The binder covers a surface made largely of beta strands, together with their neighboring loops, on a glyoxalase from an Acidimicrobiaceae bacterium. All structures and outcomes here are computed: they describe the quality of a predicted interface, and no experiment supports them.

Target sequence: MNSSQLRALIVDDPIEAWNAAGFAGEDVVTIGSTTIVTTAASENRGDGHRHGIVGASIDGVGELDGLQLGTWRAAAAEVDTIEHPNGVVAIDHVVVMTPDCDRTTEAFEAQGIEARRVRKIELADGDRRQTFFWLGDVICELVGPDTADGDGAAQWWGLALTVRDLEATTAMLGDFVTPIKPAVQSGRSVCTLRRDVGLGVPILFISEHVTSDERTTP

Starting minibinder, 68 residues: MSDSSFFGVVFVSAKDDDGNKVSFDIIISGPIEKFTITVNGNEYYVKYEAEYDEDTDIVKLKIELKKL

Backbone model:
Amino acid sequence: MNSSQLRALIVDDPIEAWNAAGFAGEDVVTIGSTTIVTTAASENRGDGHRHGIVGASIDGVGELDGLQLGTWRAAAAEVDTIEHPNGVVAIDHVVVMTPDCDRTTEAFEAQGIEARRVRKIELADGDRRQTFFWLGDVICELVGPDTADGDGAAQWWGLALTVRDLEATTAMLGDFVTPIKPAVQSGRSVCTLRRDVGLGVPILFISEHVTSDERTTP
Amino acid sequence: MSDSSFFGVVFVSAKDDDGNKVSFDIIISGPIEKFTITVNGNEYYVKYEAEYDEDTDIVKLKIELKKL
């Protein structure tokens, strides 16, 4: 069918900041089928407006509601066996924000990327909506107000990254992560990478889905 | 497994104790969490409560914000 695989994320933090957060790599950070491409933005452009993810490459997709896209690809389809010191093994999902969930969803669907699930978040100041898509083996979580509140472009936001051993991850990163907490989904736990590590990309570390062989709690 | 998606990021606009609007993001990771954030140089206490209803696939989220 279609193969709208997320291939690259272009980020404006230097490789040294990624290495400080426990990612291996000399020029790029490879996670599963996706390559994180660092730019030469040594000072993060100062004002932080676009600090973080500044672009992406998705196979066969040239436009998505103003979301920054490009055509970057890693040279050759190298088998990436590099293990990250922080224990990251996969991108669970990438987060996109939008002021208009309907408009952005229509743009994804126009590219043949179907919404797989829509979840409502009720909140006193107005409901929010989560819409989920597959970008190959990566979930894309589109987040925004349930009723459009602007006409700006969709924007990349951050990452949830799967780790095999969250306790080892927190031991490696120390004070750069929040304490481990249970996730809303039973059987998984999370912690968040703190900004003082030097990365502008919001990053959540999440344990692998635990089936039933690890615990007897319901 | 059908609910395997991490319950993710919510972008919030709330009023602090002085009535000022404060916008921030939070990562919903558990049913009740308390933490501090810094927004525009001010520290805030945040508490959220999240309830997920599997039958409706709706999350009910309540947030308290207090300037420190």

## A loop proline

What does Pro31Ala do in a binder loop?

It leaves predicted binding about the same and is not kept. Neither residue makes a lasting contact with the target. Nearby, the target's Val184 loses a backbone hydrogen bond to binder Ser29 but gains contact with binder Tyr52.

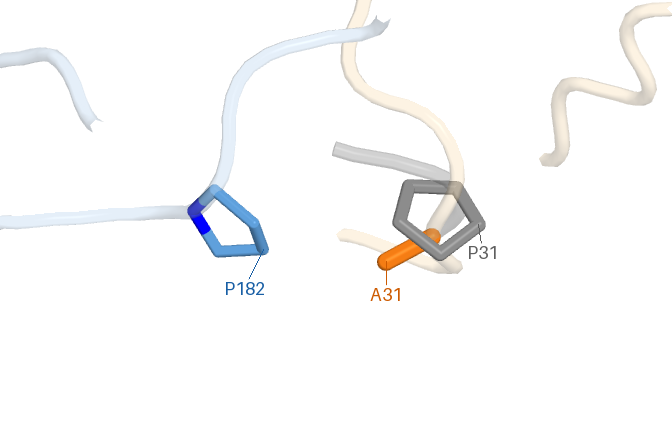
Pro31Ala near target Pro182, with the old side chain gray, the new one orange and target residues blue. Here and below, any dashes link polar atoms that lie close in one sampled model; the text follows the consensus of the predictions, so the two can differ.

## Two larger side chains

How does Val9Ile + Ser29Leu fare?

The calculation has no clear preference, so the starting design stays. In the binder's first strand, Ile9 lies against target Trp157 as valine did, adding a backbone hydrogen bond to target Glu141. Loop residue Leu29 reaches the target's Lys181 but gives up a backbone bond to its Ala183.

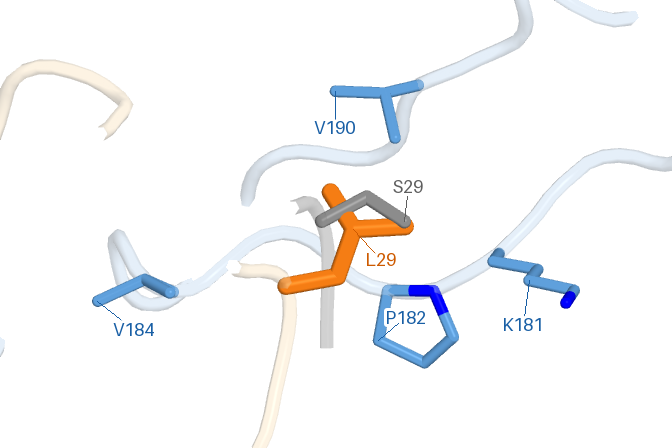
Ser29Leu beside target Lys181, Val184 and Val190.

## The opening loop and first strand

What follows from Ser4Tyr + Gly8Ala + Val9Pro?

This design is predicted to boost binding and becomes the best design so far. Where Ser4 only grazed the target, Tyr4 rests against its Arg117, Phe132 and Ile139, with backbone hydrogen bonds to its Arg119 and Gln185. Ala8 meets target Val143, and Pro9 touches target Met97 as well as Trp157.

The binder also shifts, bringing its Phe6 onto target Ile121 and Val184, while its Phe7 replaces its Phe11 against target Trp157. Better coverage of nonpolar surface may explain the gain, but no single edit can be credited.

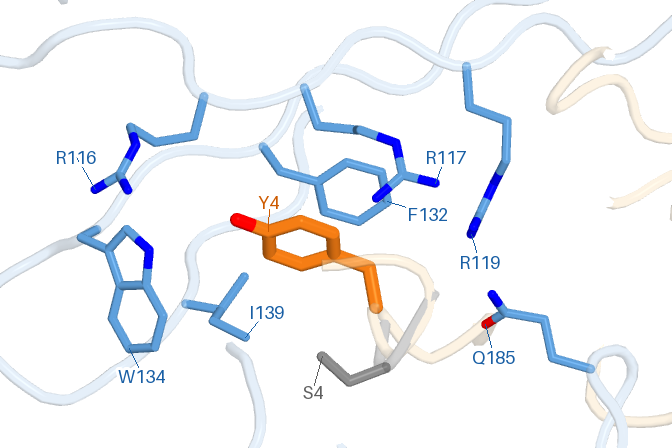
Ser4Tyr among target Arg117, Arg119, Phe132 and Ile139.

## Position 9 alone

What happens with Pro9Ile?

It is strongly disfavored by the calculation, and proline stays. Ile9 keeps target Trp157 but trades Met97 for Val143. In the preceding binder loop, Tyr4 loses its backbone bond to target Arg119, and Phe6 leaves target Ile121 and Gln130. Proline's ring restricts the backbone, so it may hold that loop in place in a way isoleucine cannot.

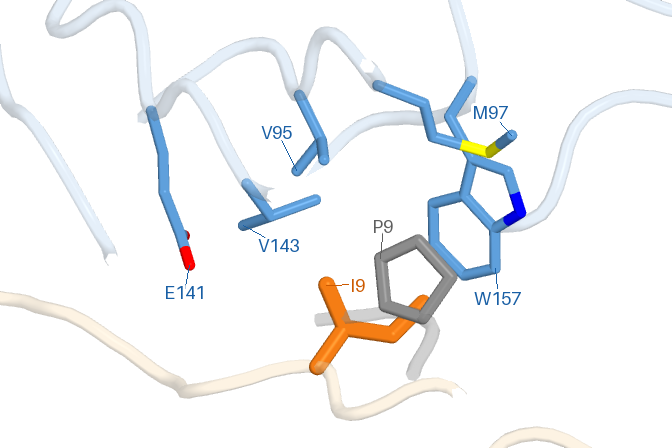
Pro9Ile beside target Met97, Val143 and Trp157.

## A ring and an acid

How does the calculation judge Phe7Val + Asp57Glu?

The pair is predicted to diminish binding sharply and is dropped. In the binder's opening loop, Phe7 fits against target Trp157, Leu159, Ala160, Pro202, Ile203 and Leu204, whereas Val7 reaches only His93 and Leu204. In the fifth strand, Glu57 keeps the salt bridge to target Arg117 and adds one to Arg119. Since the acid gains interactions, underfilling the hydrophobic pocket is the likelier cause, though the edits are not separated.

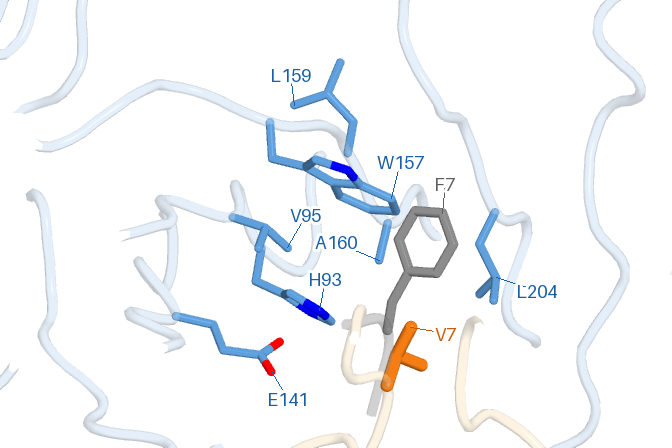
Phe7Val among target His93, Trp157, Leu159 and Leu204.

## A charge at position 29

Does Ser29Arg change the prediction?

Hardly at all, and serine is retained. Serine only brushes the target from its loop, while the longer arginine rests on target Thr192 and hydrogen bonds to it. Elsewhere, binder Ile28 replaces binder Phe6 against target Ile121. The added polar contact brings no evident net benefit.

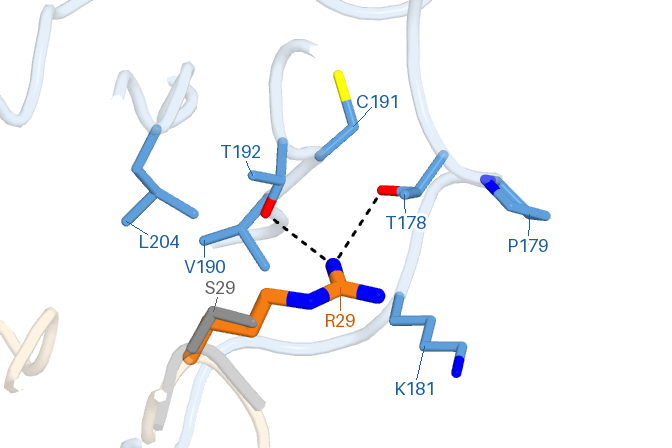
Ser29Arg near target Val190, Thr192 and Leu204.

## Three scattered positions

What comes of Phe7Leu + Val12Ile + Ala50Glu?

The calculation heavily disfavors this design, which is set aside. It cannot be placed reliably on the target, so its contacts are unknown. Beforehand, binder Phe7 filled the hydrophobic pocket, Val12 in the first strand touched target Leu123, and Ala50 in the fourth lay near target Val184. Losing the ring again is a plausible cause, but so is putting a charge beside a nonpolar valine.

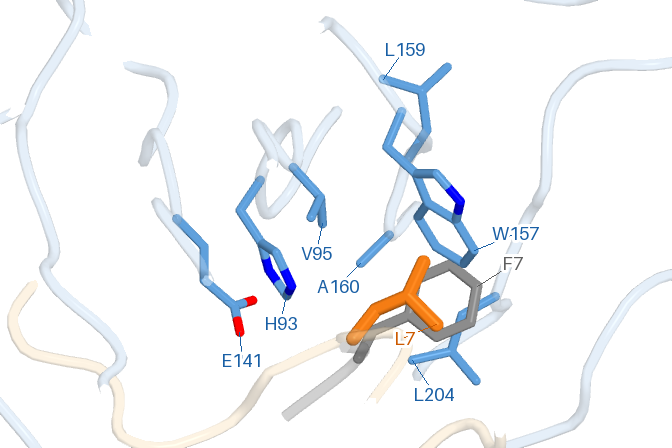
Phe7Leu with target Val95, Trp157, Leu159 and Leu204.

## The neighboring phenylalanine

And what of Phe6Leu?

This edit is favored by the calculation and carried forward. In the opening loop, Leu6 keeps the contacts with target Gln130 and Val184, though not those with Arg119 and Ile121 in this model. Binder Ala50 now settles against Val184 too. The smaller side chain may let the surfaces fit more closely, but the contacts alone do not establish why it helps.

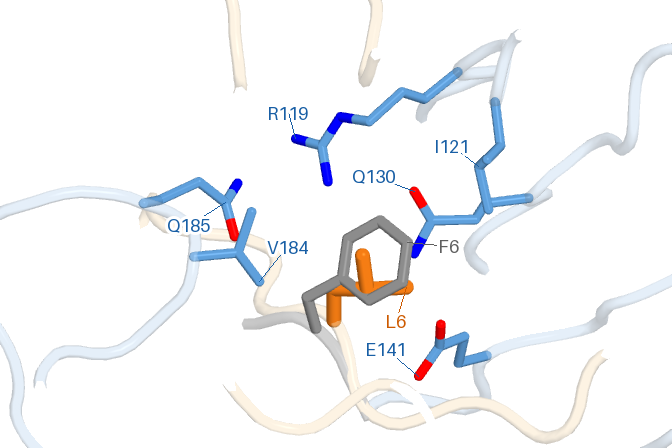
Phe6Leu among target Ile121, Gln130 and Val184.

## Two loops together

What is the effect of Ser5Gln + Pro31Ile?

Together they are predicted to boost binding, giving a new best design so far. Ser5 made only glancing contacts. Gln5 lies against target Gln185 and Ile206, hydrogen bonds to the backbone of Gln185, and uses its own backbone to bond with target Gln130.

Ile31 keeps proline's contact with target Pro182, adds a backbone hydrogen bond to it and reaches target Val184. Unlike proline, isoleucine has a backbone NH to donate, which may account for that bond. Either edit, or both, could supply the gain.

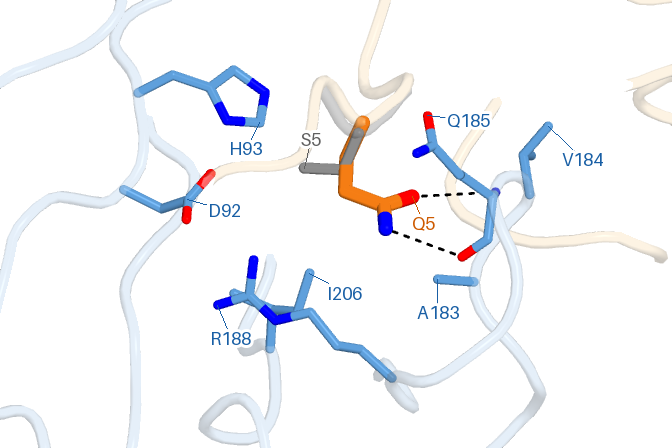
Ser5Gln near target Val184, Gln185 and Ile206.

## Positions 2 and 31

Where does Ser2Asn + Ile31Ala stand?

It comes out about level with the best design so far and is not adopted. Near the binder's tip, Asn2 skims the target much as serine did. Ala31 loses target Val184 but retains both the contact and the backbone bond with Pro182, suggesting that isoleucine's bulk is dispensable.

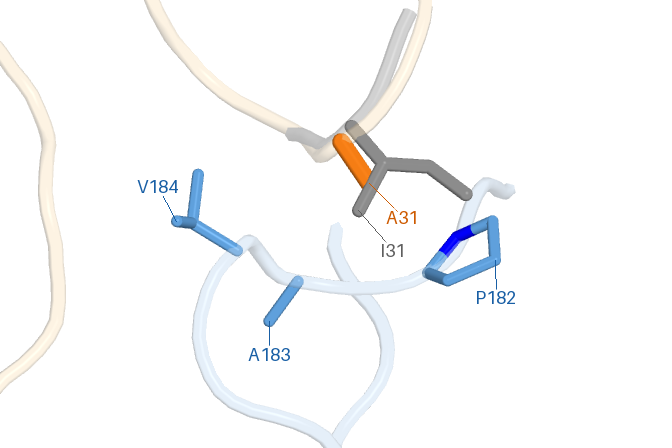
Ile31Ala beside target Pro182, Ala183 and Val184.

## Position 2 alone

What does Ser2Asn do by itself?

Predicted binding is essentially unchanged, so Ser2 stays. Asparagine makes fuller contact with target Trp134 than serine does, but a contact so near a presumably mobile chain end may be worth little.

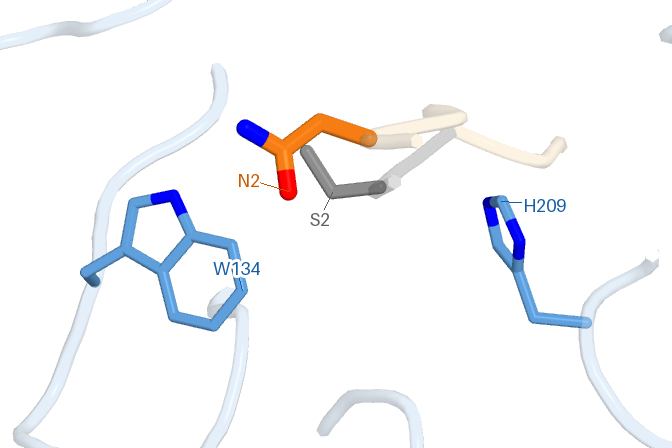
Ser2Asn near target Trp134 and His209.

## Moving a negative charge

How does Asp3Ser + Tyr52Asp compare?

The calculation neither favors nor disfavors it, and neither edit is kept. In the opening loop, Ser3 gives up a salt bridge to target Arg188, escapes the like charge of target Asp92 and makes a backbone bond to target Gln185. In the fourth strand, Asp52 exchanges tyrosine's contacts with target Arg119, Val184 and Gln185 for a salt bridge to Arg119. These gains and losses may cancel.

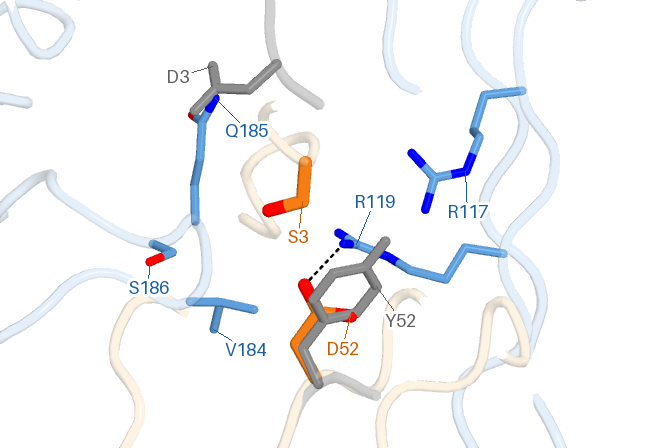
Asp3Ser + Tyr52Asp near target Arg119, Val184 and Gln185, with the old binder laid onto the new pose.

## An acid at position 4

What does Tyr4Asp bring?

The result is a near tie in the calculation, and tyrosine remains. Asp4 preserves the contacts with target Arg117 and Phe132 and the backbone bond to Arg119. It loses target Ile139 and a hydrogen bond to Trp134, but forms salt bridges with Arg116 and Arg117. This patch offers both nonpolar surface and positive charge, which may be why either residue suits it.

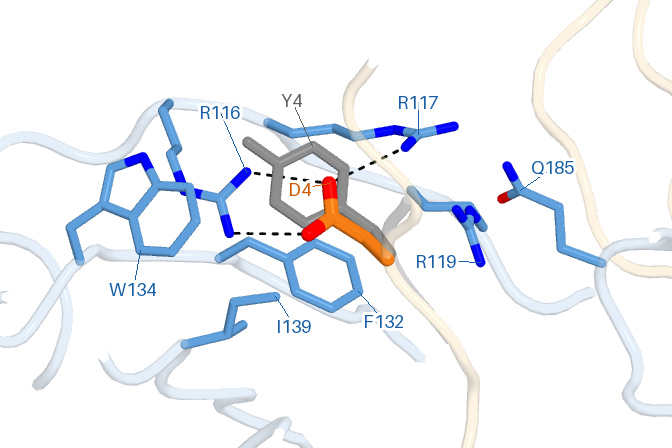
Tyr4Asp among target Arg116, Arg117, Phe132 and Trp134.

## Neutral polar side chains

Does Ser2Asn + Asp3Ser + Glu33Ser make a difference?

It makes little difference to predicted binding, and the best design so far stands. Asn2 again meets target Trp134, while Ser3 replaces the salt bridge to target Arg188 with a hydrogen bond. In the third strand, Ser33 loses the salt bridge to target Lys181, which instead bonds to the backbone of binder Ile32. Both charge pairs appear replaceable.

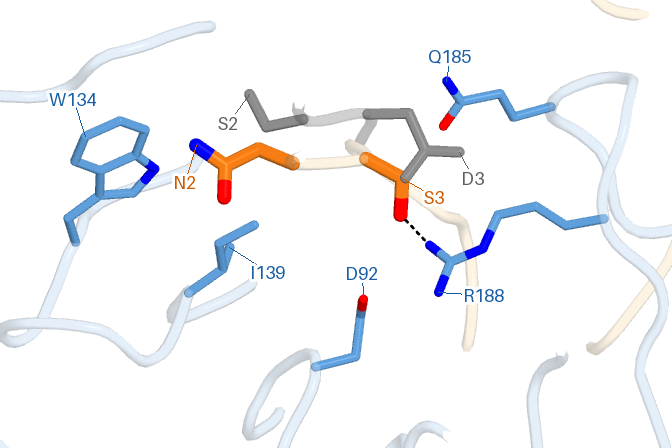
Ser2Asn + Asp3Ser near target Asp92, Trp134 and Arg188.

## Lysines and a tryptophan

What results from Gln5Lys + Ser29Trp + Leu61Lys?

This design is predicted to diminish binding greatly and is discarded. No dependable arrangement of the complex emerges, so only the former contacts offer clues. Gln5 fitted against target Gln185 and Ile206, and Ser29 had only light contacts, in a space tryptophan might crowd. Leu61, in the fifth strand, covered target Ile121 and Leu123, a nonpolar setting ill suited to lysine's charge. Any of the edits could be responsible.

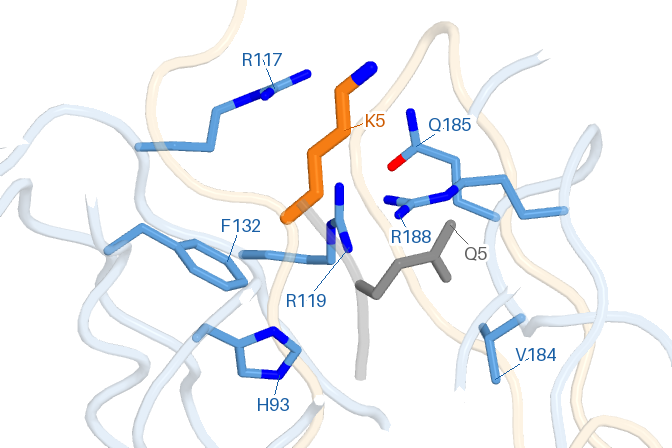
Gln5Lys near target Arg119, Gln185 and Arg188, with the variant laid onto the earlier design's pose.

## What the target wants

The best design overall carries Ser4Tyr + Ser5Gln + Phe6Leu + Gly8Ala + Val9Pro + Pro31Ile, and the calculation favors it over the start by a wide margin.

Final sequence: MSDYQLFAPVFVSAKDDDGNKVSFDIIISGIIEKFTITVNGNEYYVKYEAEYDEDTDIVKLKIELKKL

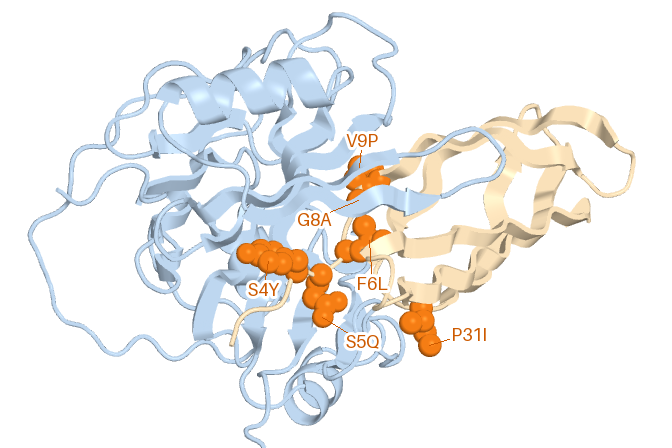
The final complex, with the target pale blue, the binder pale orange and side chains that differ from the start as orange spheres.

The predictions favor a close fit along binder positions 4 to 9. Phenylalanine at 7 fills the pocket around target Trp157 and Leu204, leucine is preferred to phenylalanine at 6, and proline is much preferred to isoleucine at 9. Position 4 accepts tyrosine or aspartate. Glutamine at 5, alanine at 8 and a residue at 31 that bonds to the backbone of target Pro182 belong to favored combinations, though their separate contributions are unknown.

Binder Val59 and Leu61 provide another contact region, present from the start, pairing their backbones with the target strand around Glu122 while their nonpolar side chains cover its Ile121 and Leu123. Binder positions 2, 3, 33 and 52 appear tolerant of the polar edits tried. The predictions argue against isoleucine at 9 and, less certainly because the edits came in groups, against shrinking Phe7 or combining lysines at 5 and 61 with tryptophan at 29.